Side-chain substitutions in a minibinder against TsaE

The starting design is a 68-residue minibinder that lays two helices against a mostly helical patch of TsaE, a tRNA threonylcarbamoyladenosine biosynthesis protein from Campylobacterales.

Target sequence: MIEKKEIIASVNELNLVSEYLYEILDKNCIIFLNGNLASGKTTLVSHIVGSLSLDSSVTSPTFTIQHLYGDNLYHYDLYRIETSDIFSLGIIEEFDKEGWHFIEWGGDTLERFLKSVDYTVVKIDIEPHLHERKYIIEKVS

Starting binder: MKKKLSKKERREERERSKRVMAVYGLKLFALLASHAIAEIKRTGDVEGQMRKLTDYVEKAIELIENIQ

Nothing here has been assayed: all structures and effects on binding are a model's predictions.

On the binder's first helix, Y24, K27, L28 and L31 gather around target F113, while M21 meets target F87 and E93, and F29 and L32 lie against target S84. From the second helix, Y56 also touches target S84, L63 rests on target F87, and K59 forms a salt bridge with target D85. Each step makes a substitution in the baseline, the best design so far, and is judged against it.

1. Q: Binder S34, on the first helix, has no steady contact with the target. Is the S34E variant likely to gain or lose affinity?
A: It is predicted to gain affinity. E34 forms a salt bridge with target R112, probably because glutamate supplies both the reach and the negative charge that serine lacks. S34E joins the baseline.

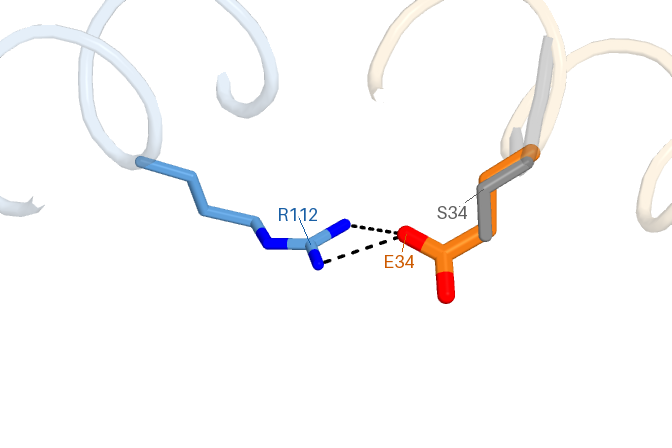
S34E beside target R112, with the old side chain gray, the new one orange and the target residue blue. These views use one predicted model apiece and draw its polar contacts as dashes; a bond that most other predictions lack is treated as absent in the text.

2. Q: Binder G25 only grazes target F87. Is predicted binding diminished in the G25H variant?
A: Yes, greatly, and G25 stays. The variant cannot be placed reliably on the target, so there are no new contacts to read. Glycine has no side chain, and a histidine ring may simply not fit this close to F87.

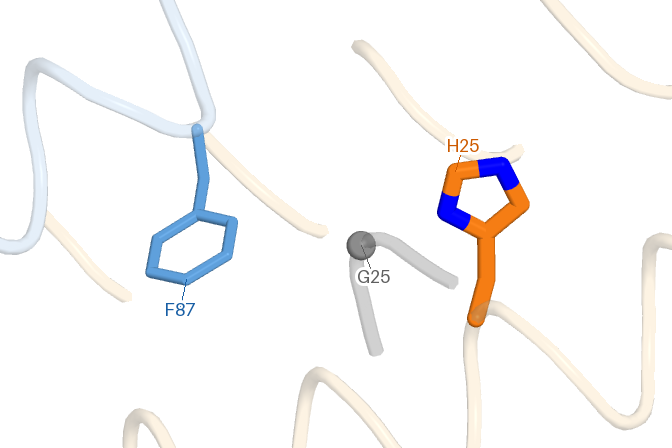
G25H with target F87.

3. Q: Binder Y24 lies against target F113 and V117. Does Y24V raise, lower or preserve binding?
A: It lowers predicted binding, and tyrosine is kept. No trustworthy arrangement of the complex emerges. Valine is hydrophobic but short, and presumably cannot cover the nonpolar surface that the aromatic ring spans.

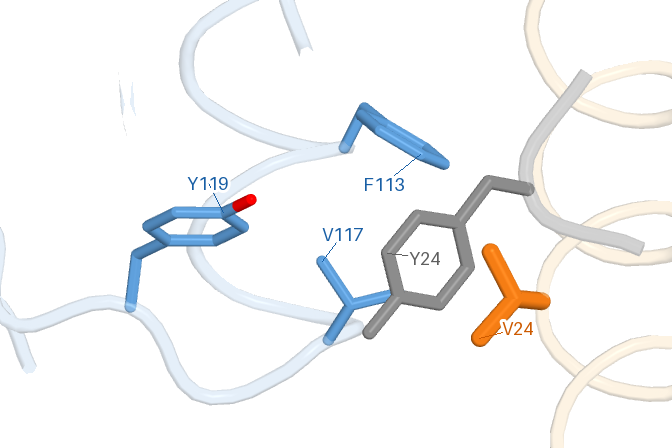
Y24V with target F113, V117 and Y119.

4. Q: Binder S17, on the first helix, makes no lasting contact with the target. Should we expect S17R to gain or lose affinity?
A: The prediction is a gain. R17 forms a salt bridge with target D96, suggesting that a long, positive side chain can reach acidic surface that serine cannot. The baseline becomes S17R/S34E.

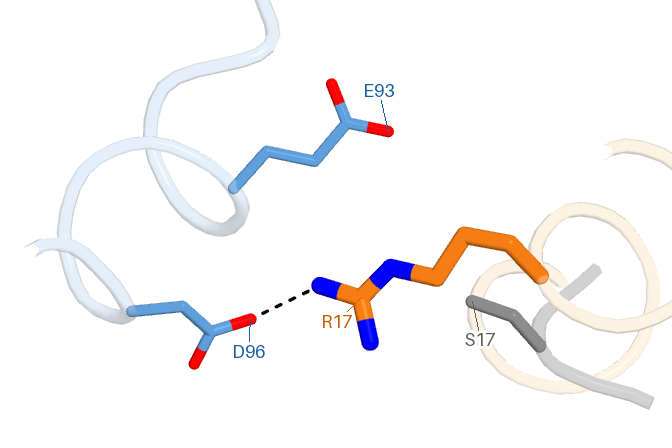
S17R with target E93 and D96.

5. Q: Binder R17 now pairs with target D96. Is binding diminished in the R17K variant?
A: No, modelled binding is about the same. K17 only brushes target E93, and the bridge to D96 is gone. Positive charge near these acidic residues may matter more than any particular pairing. With nothing gained, the baseline keeps R17.

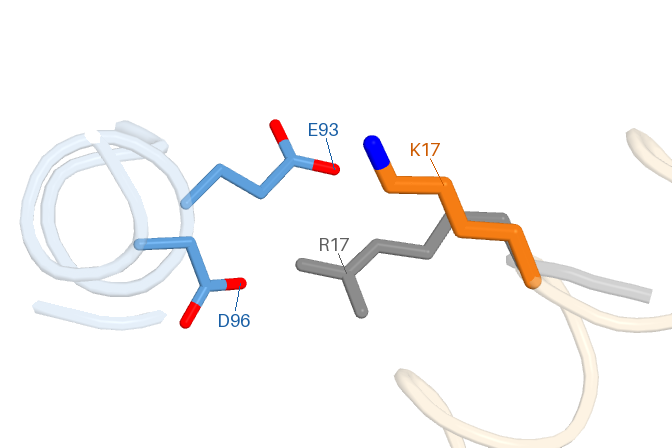
R17K with target E93 and D96.

6. Q: Binder E34 holds a salt bridge to target R112. Does E34Q raise, lower or preserve binding?
A: It lowers computed binding. Q34 still reaches R112, but through a hydrogen bond. Since glutamine is nearly the same size as glutamate and is neutral, the charge seems to be what helps here. E34 remains.

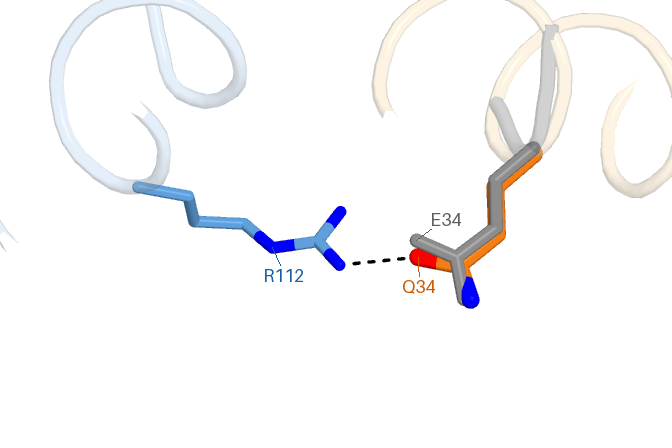
E34Q with target R112.

7. Q: Binder F29 rests against target S84. Is affinity likely to be gained or lost with F29D?
A: A large loss is predicted, and the baseline is unchanged. The model finds no dependable bound position. Putting a small, charged group where a large hydrophobic ring sat may both leave a gap and partly bury a charge.

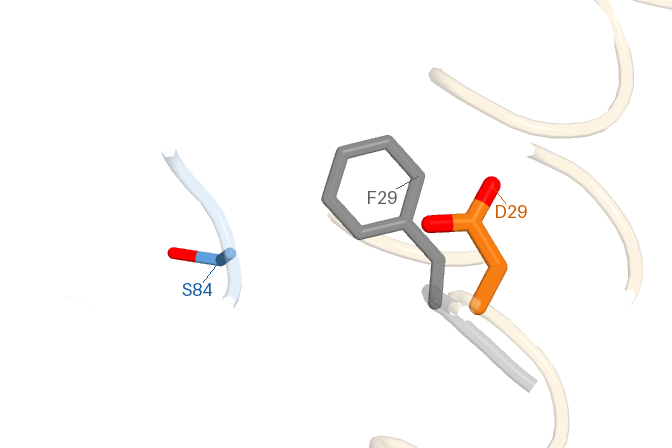
F29D with target S84.

8. Q: F29T replaces the same binder ring, next to target S84, with neutral threonine. Is binding diminished?
A: Yes, predicted binding is sharply diminished, and F29 stays. Again the binder's placement is uncertain. Charge alone therefore cannot account for this position's sensitivity; loss of the ring's bulk is the likelier common cause.

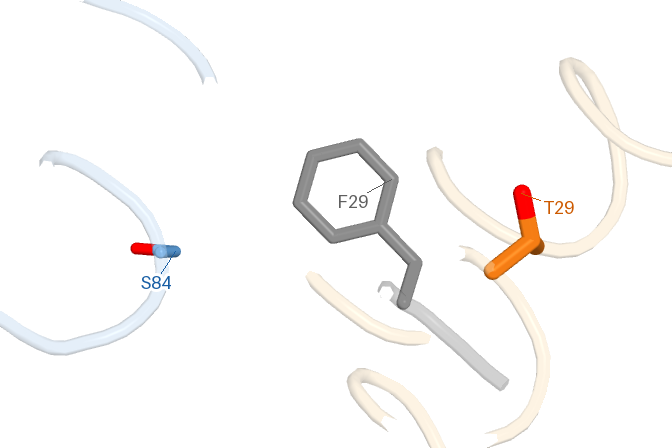
F29T with target S84.

9. Q: In the baseline, binder M21 nestles among target F87, I92 and E93. Does M21K raise, lower or preserve binding?
A: It lowers binding in the model. K21 keeps the contact with F87 but loses I92 and E93. Although E93 is acidic, no salt bridge forms, and this spot appears to suit an uncharged, hydrophobic chain. M21 is retained.

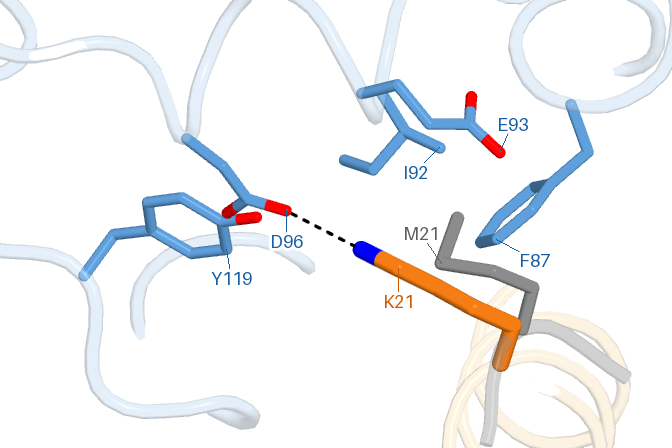
M21K with target F87, I92, E93, D96 and Y119.

10. Q: Binder L28 presses against target F113. Is the L28Q variant likely to gain or lose affinity?
A: It is expected to lose a great deal, so L28 stays. The complex cannot be modelled with confidence. A polar amide is probably a poor replacement against the phenylalanine ring, where it would shed water without finding good hydrogen-bond partners.

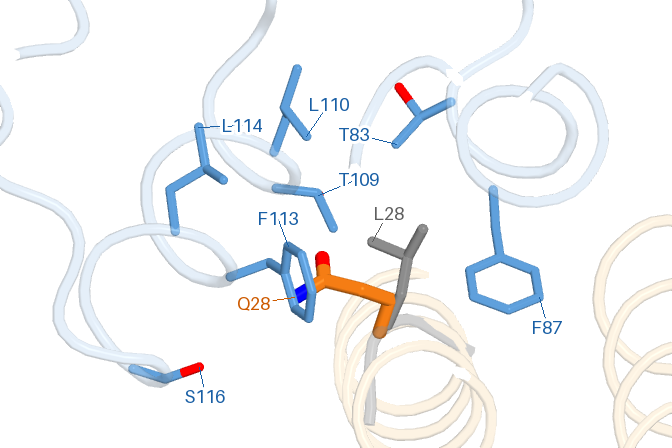
L28Q laid onto the earlier design's pose, with target residues including F87, T109, L110 and F113.

11. Q: Binder L32 touches target T83, S84 and T109. Does L32T diminish binding?
A: Yes, predicted binding falls, and leucine is kept. T32 still meets T83 and S84 but no longer T109. Target S84 also loses its contact with binder F29 and the hydrogen bond that binder K59 makes in the baseline. The smaller, more polar side chain probably fills this part of the interface less well.

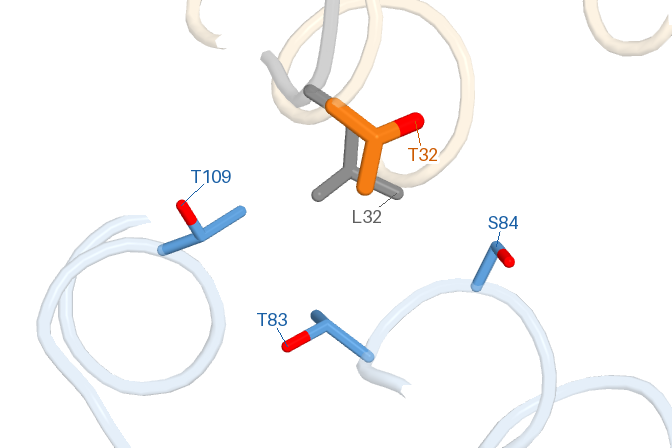
L32T with target T83, S84 and T109.

12. Q: F29N puts a neutral amide in place of the binder ring that touches target S84. Does it raise, lower or preserve binding?
A: It lowers modelled binding severely, and F29 remains. No reliable complex is found. Aspartate, threonine and asparagine are all smaller and more polar than phenylalanine, which points to a need for hydrophobic bulk, perhaps to support the binder's own fold.

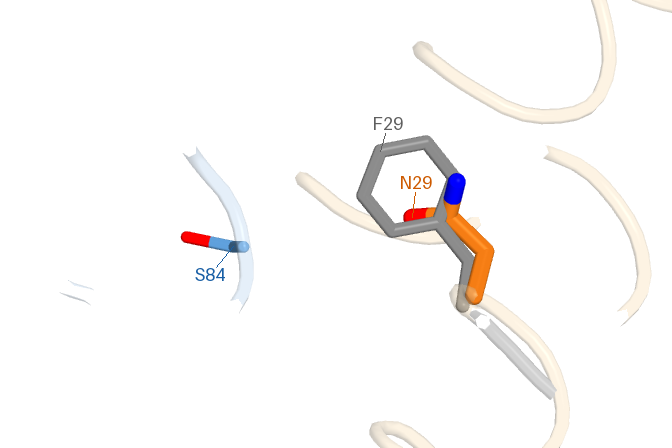
F29N with target S84.

13. Q: G25L places a hydrophobic side chain where the binder's glycine skims target F87. Is a gain or a loss of affinity more likely?
A: A heavy loss is predicted, and glycine is kept. The binder has no convincing placement. Leucine would ordinarily suit an aromatic neighbour, so this result and G25H together suggest a lack of room.

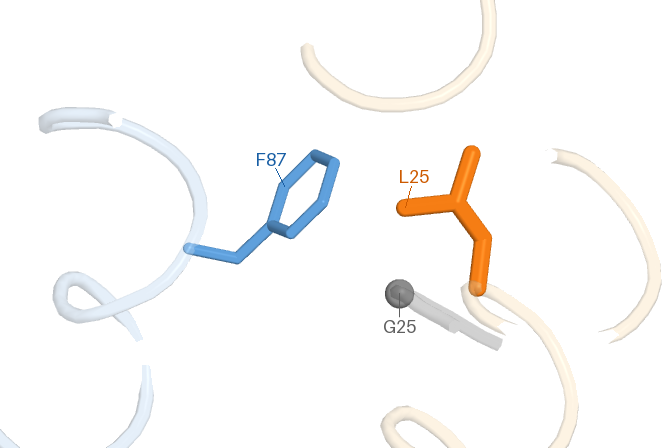
G25L with target F87.

14. Q: Y24V returns, now on a baseline that includes S17R, with binder Y24 still against target F113 and V117. Is binding diminished?
A: Yes, it is again predicted to weaken, and Y24 stays. This time the contacts can be read: V24 touches target F87 and F113 but misses V117. Binder R17 gains a salt bridge to target E93, and binder Y56 and K59 pick up target F87 and S88, respectively. Meanwhile, binder F29 and L32 part from target S84 and T109, and K59 loses its hydrogen bond to S84. The rearrangement apparently does not make up for the missing ring.

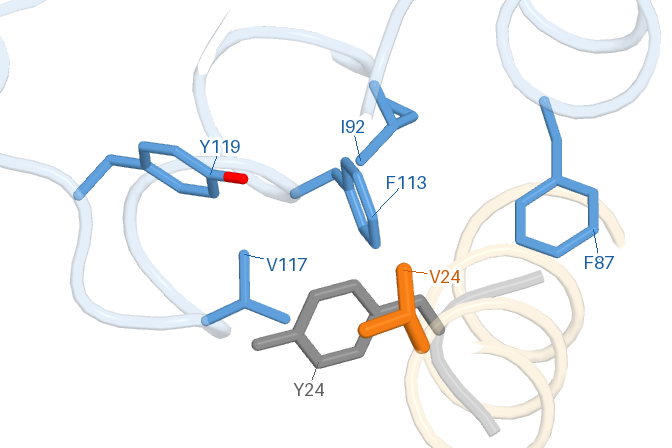
Y24V with target F87, I92, F113, V117 and Y119.

15. Q: L28I exchanges the binder leucine on target F113 for its isomer. Does that raise, lower or preserve binding?
A: It lowers computed binding by a wide margin, so L28 is retained. The bound arrangement is too uncertain to interpret. Isoleucine is just as hydrophobic but branches closer to the backbone; taken with L28Q, this suggests that the site depends on leucine's particular shape.

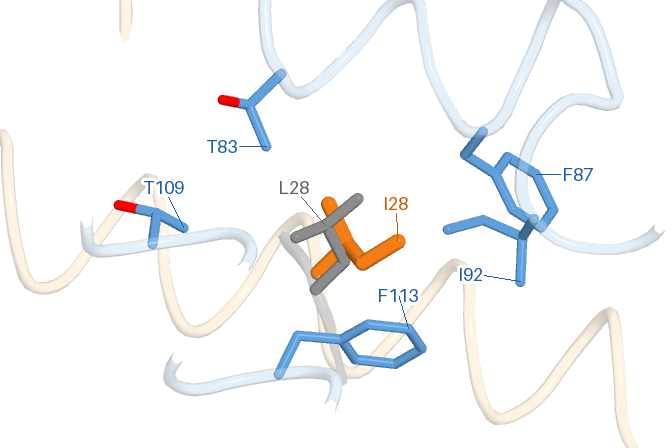
L28I with target T83, F87, I92, T109 and F113.

16. Q: Binder D55, on the second helix, makes only glancing contact with target S84. Is D55H likely to gain or lose affinity?
A: It is predicted to lose substantially, and D55 stays. The model cannot settle on a placement, and so faint an original contact does not explain the result. Histidine might crowd the interface, or aspartate might help stabilize the binder itself.

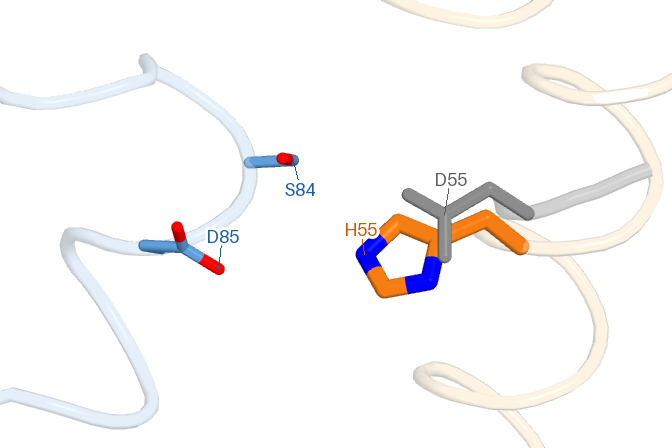
D55H with target S84 and D85.

17. Q: Binder K59 forms a salt bridge with target D85 and a hydrogen bond to target S84. Is binding diminished in the K59T variant?
A: Yes, according to the prediction, and lysine is kept. T59 gives up both interactions and sits against target S88. Binder Y56 and A60 gain contact with target F87, while binder F29 and L32 lose target S84 and T109, respectively. The new packing probably cannot repay the lost charge pair.

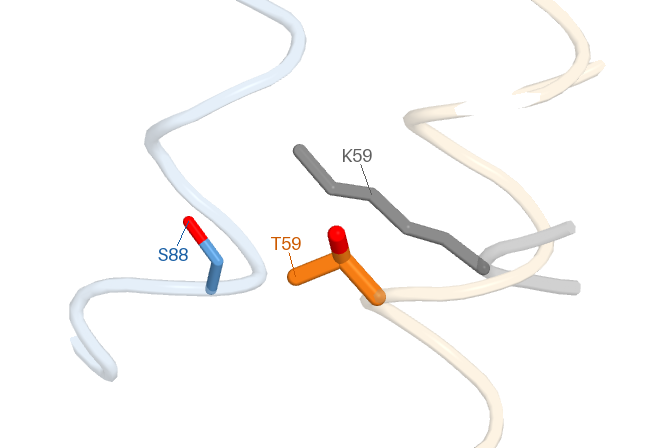
K59T with target S88, the old binder laid onto the new pose.

18. Q: Binder L63, on the second helix, leans on target F87. Does L63T raise, lower or preserve binding?
A: It raises predicted binding greatly, and L63T joins the baseline. T63 keeps F87 and adds target S88. Binder R17 gains a salt bridge with target E93, and binder Y24 and Y56 reach target I92 and F87, respectively. Binder F29 and L32 let go of target S84 and T109, and binder K59 loses its hydrogen bond to S84. A smaller residue may let the helices settle better around F87. Similar shifts accompany the predicted losses in steps 14 and 17, however, so they alone do not explain the gain.

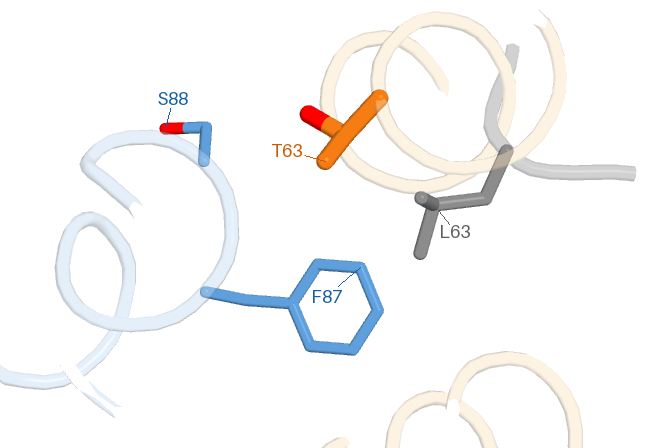
L63T with target F87 and S88, the old binder laid onto the new pose.

The best design overall is S17R/S34E/L63T. It is predicted to bind far better than the starting design, and its interface is modelled with confidence.

Final binder: MKKKLSKKERREERERRKRVMAVYGLKLFALLAEHAIAEIKRTGDVEGQMRKLTDYVEKAIETIENIQ

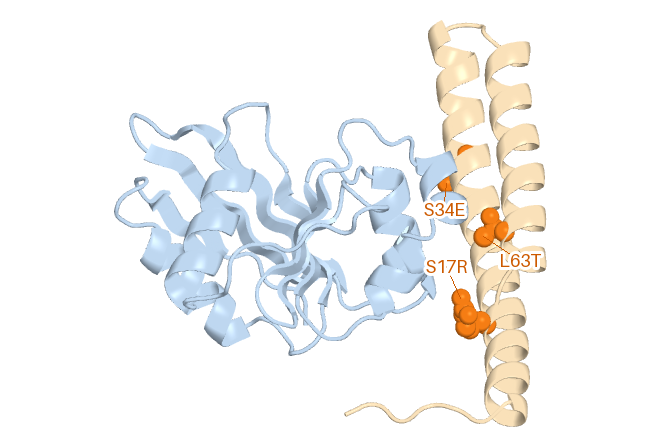
The whole final complex, with the target pale blue, the binder pale orange and the side chains of S17R/S34E/L63T as orange spheres.

What, then, does this target want from a binder? The predictions favor a hydrophobic centre covering target F87 and F113. On the binder, that means methionine over lysine at 21, tyrosine's large ring at 24, and leucine at 28 and 32. On the second helix, they favor the smaller threonine at 63, which joins binder Y56, A60 and I64 around target F87.

Around that centre, they favor complementary charges: a negative side chain at binder position 34 for target R112, lysine at 59 for target D85, and arginine or lysine at 17 near target E93 and D96.

The substitutions to avoid, by the same predictions, are those that add bulk at binder G25, alter the shape or polarity of L28, shorten Y24 or L32, or remove the charge of E34 or K59. Small polar residues at binder position 29 and histidine at 55 are also strongly disfavored, even though neither position figures among the final design's contacts. A residue that scarcely meets the target is not necessarily free to change.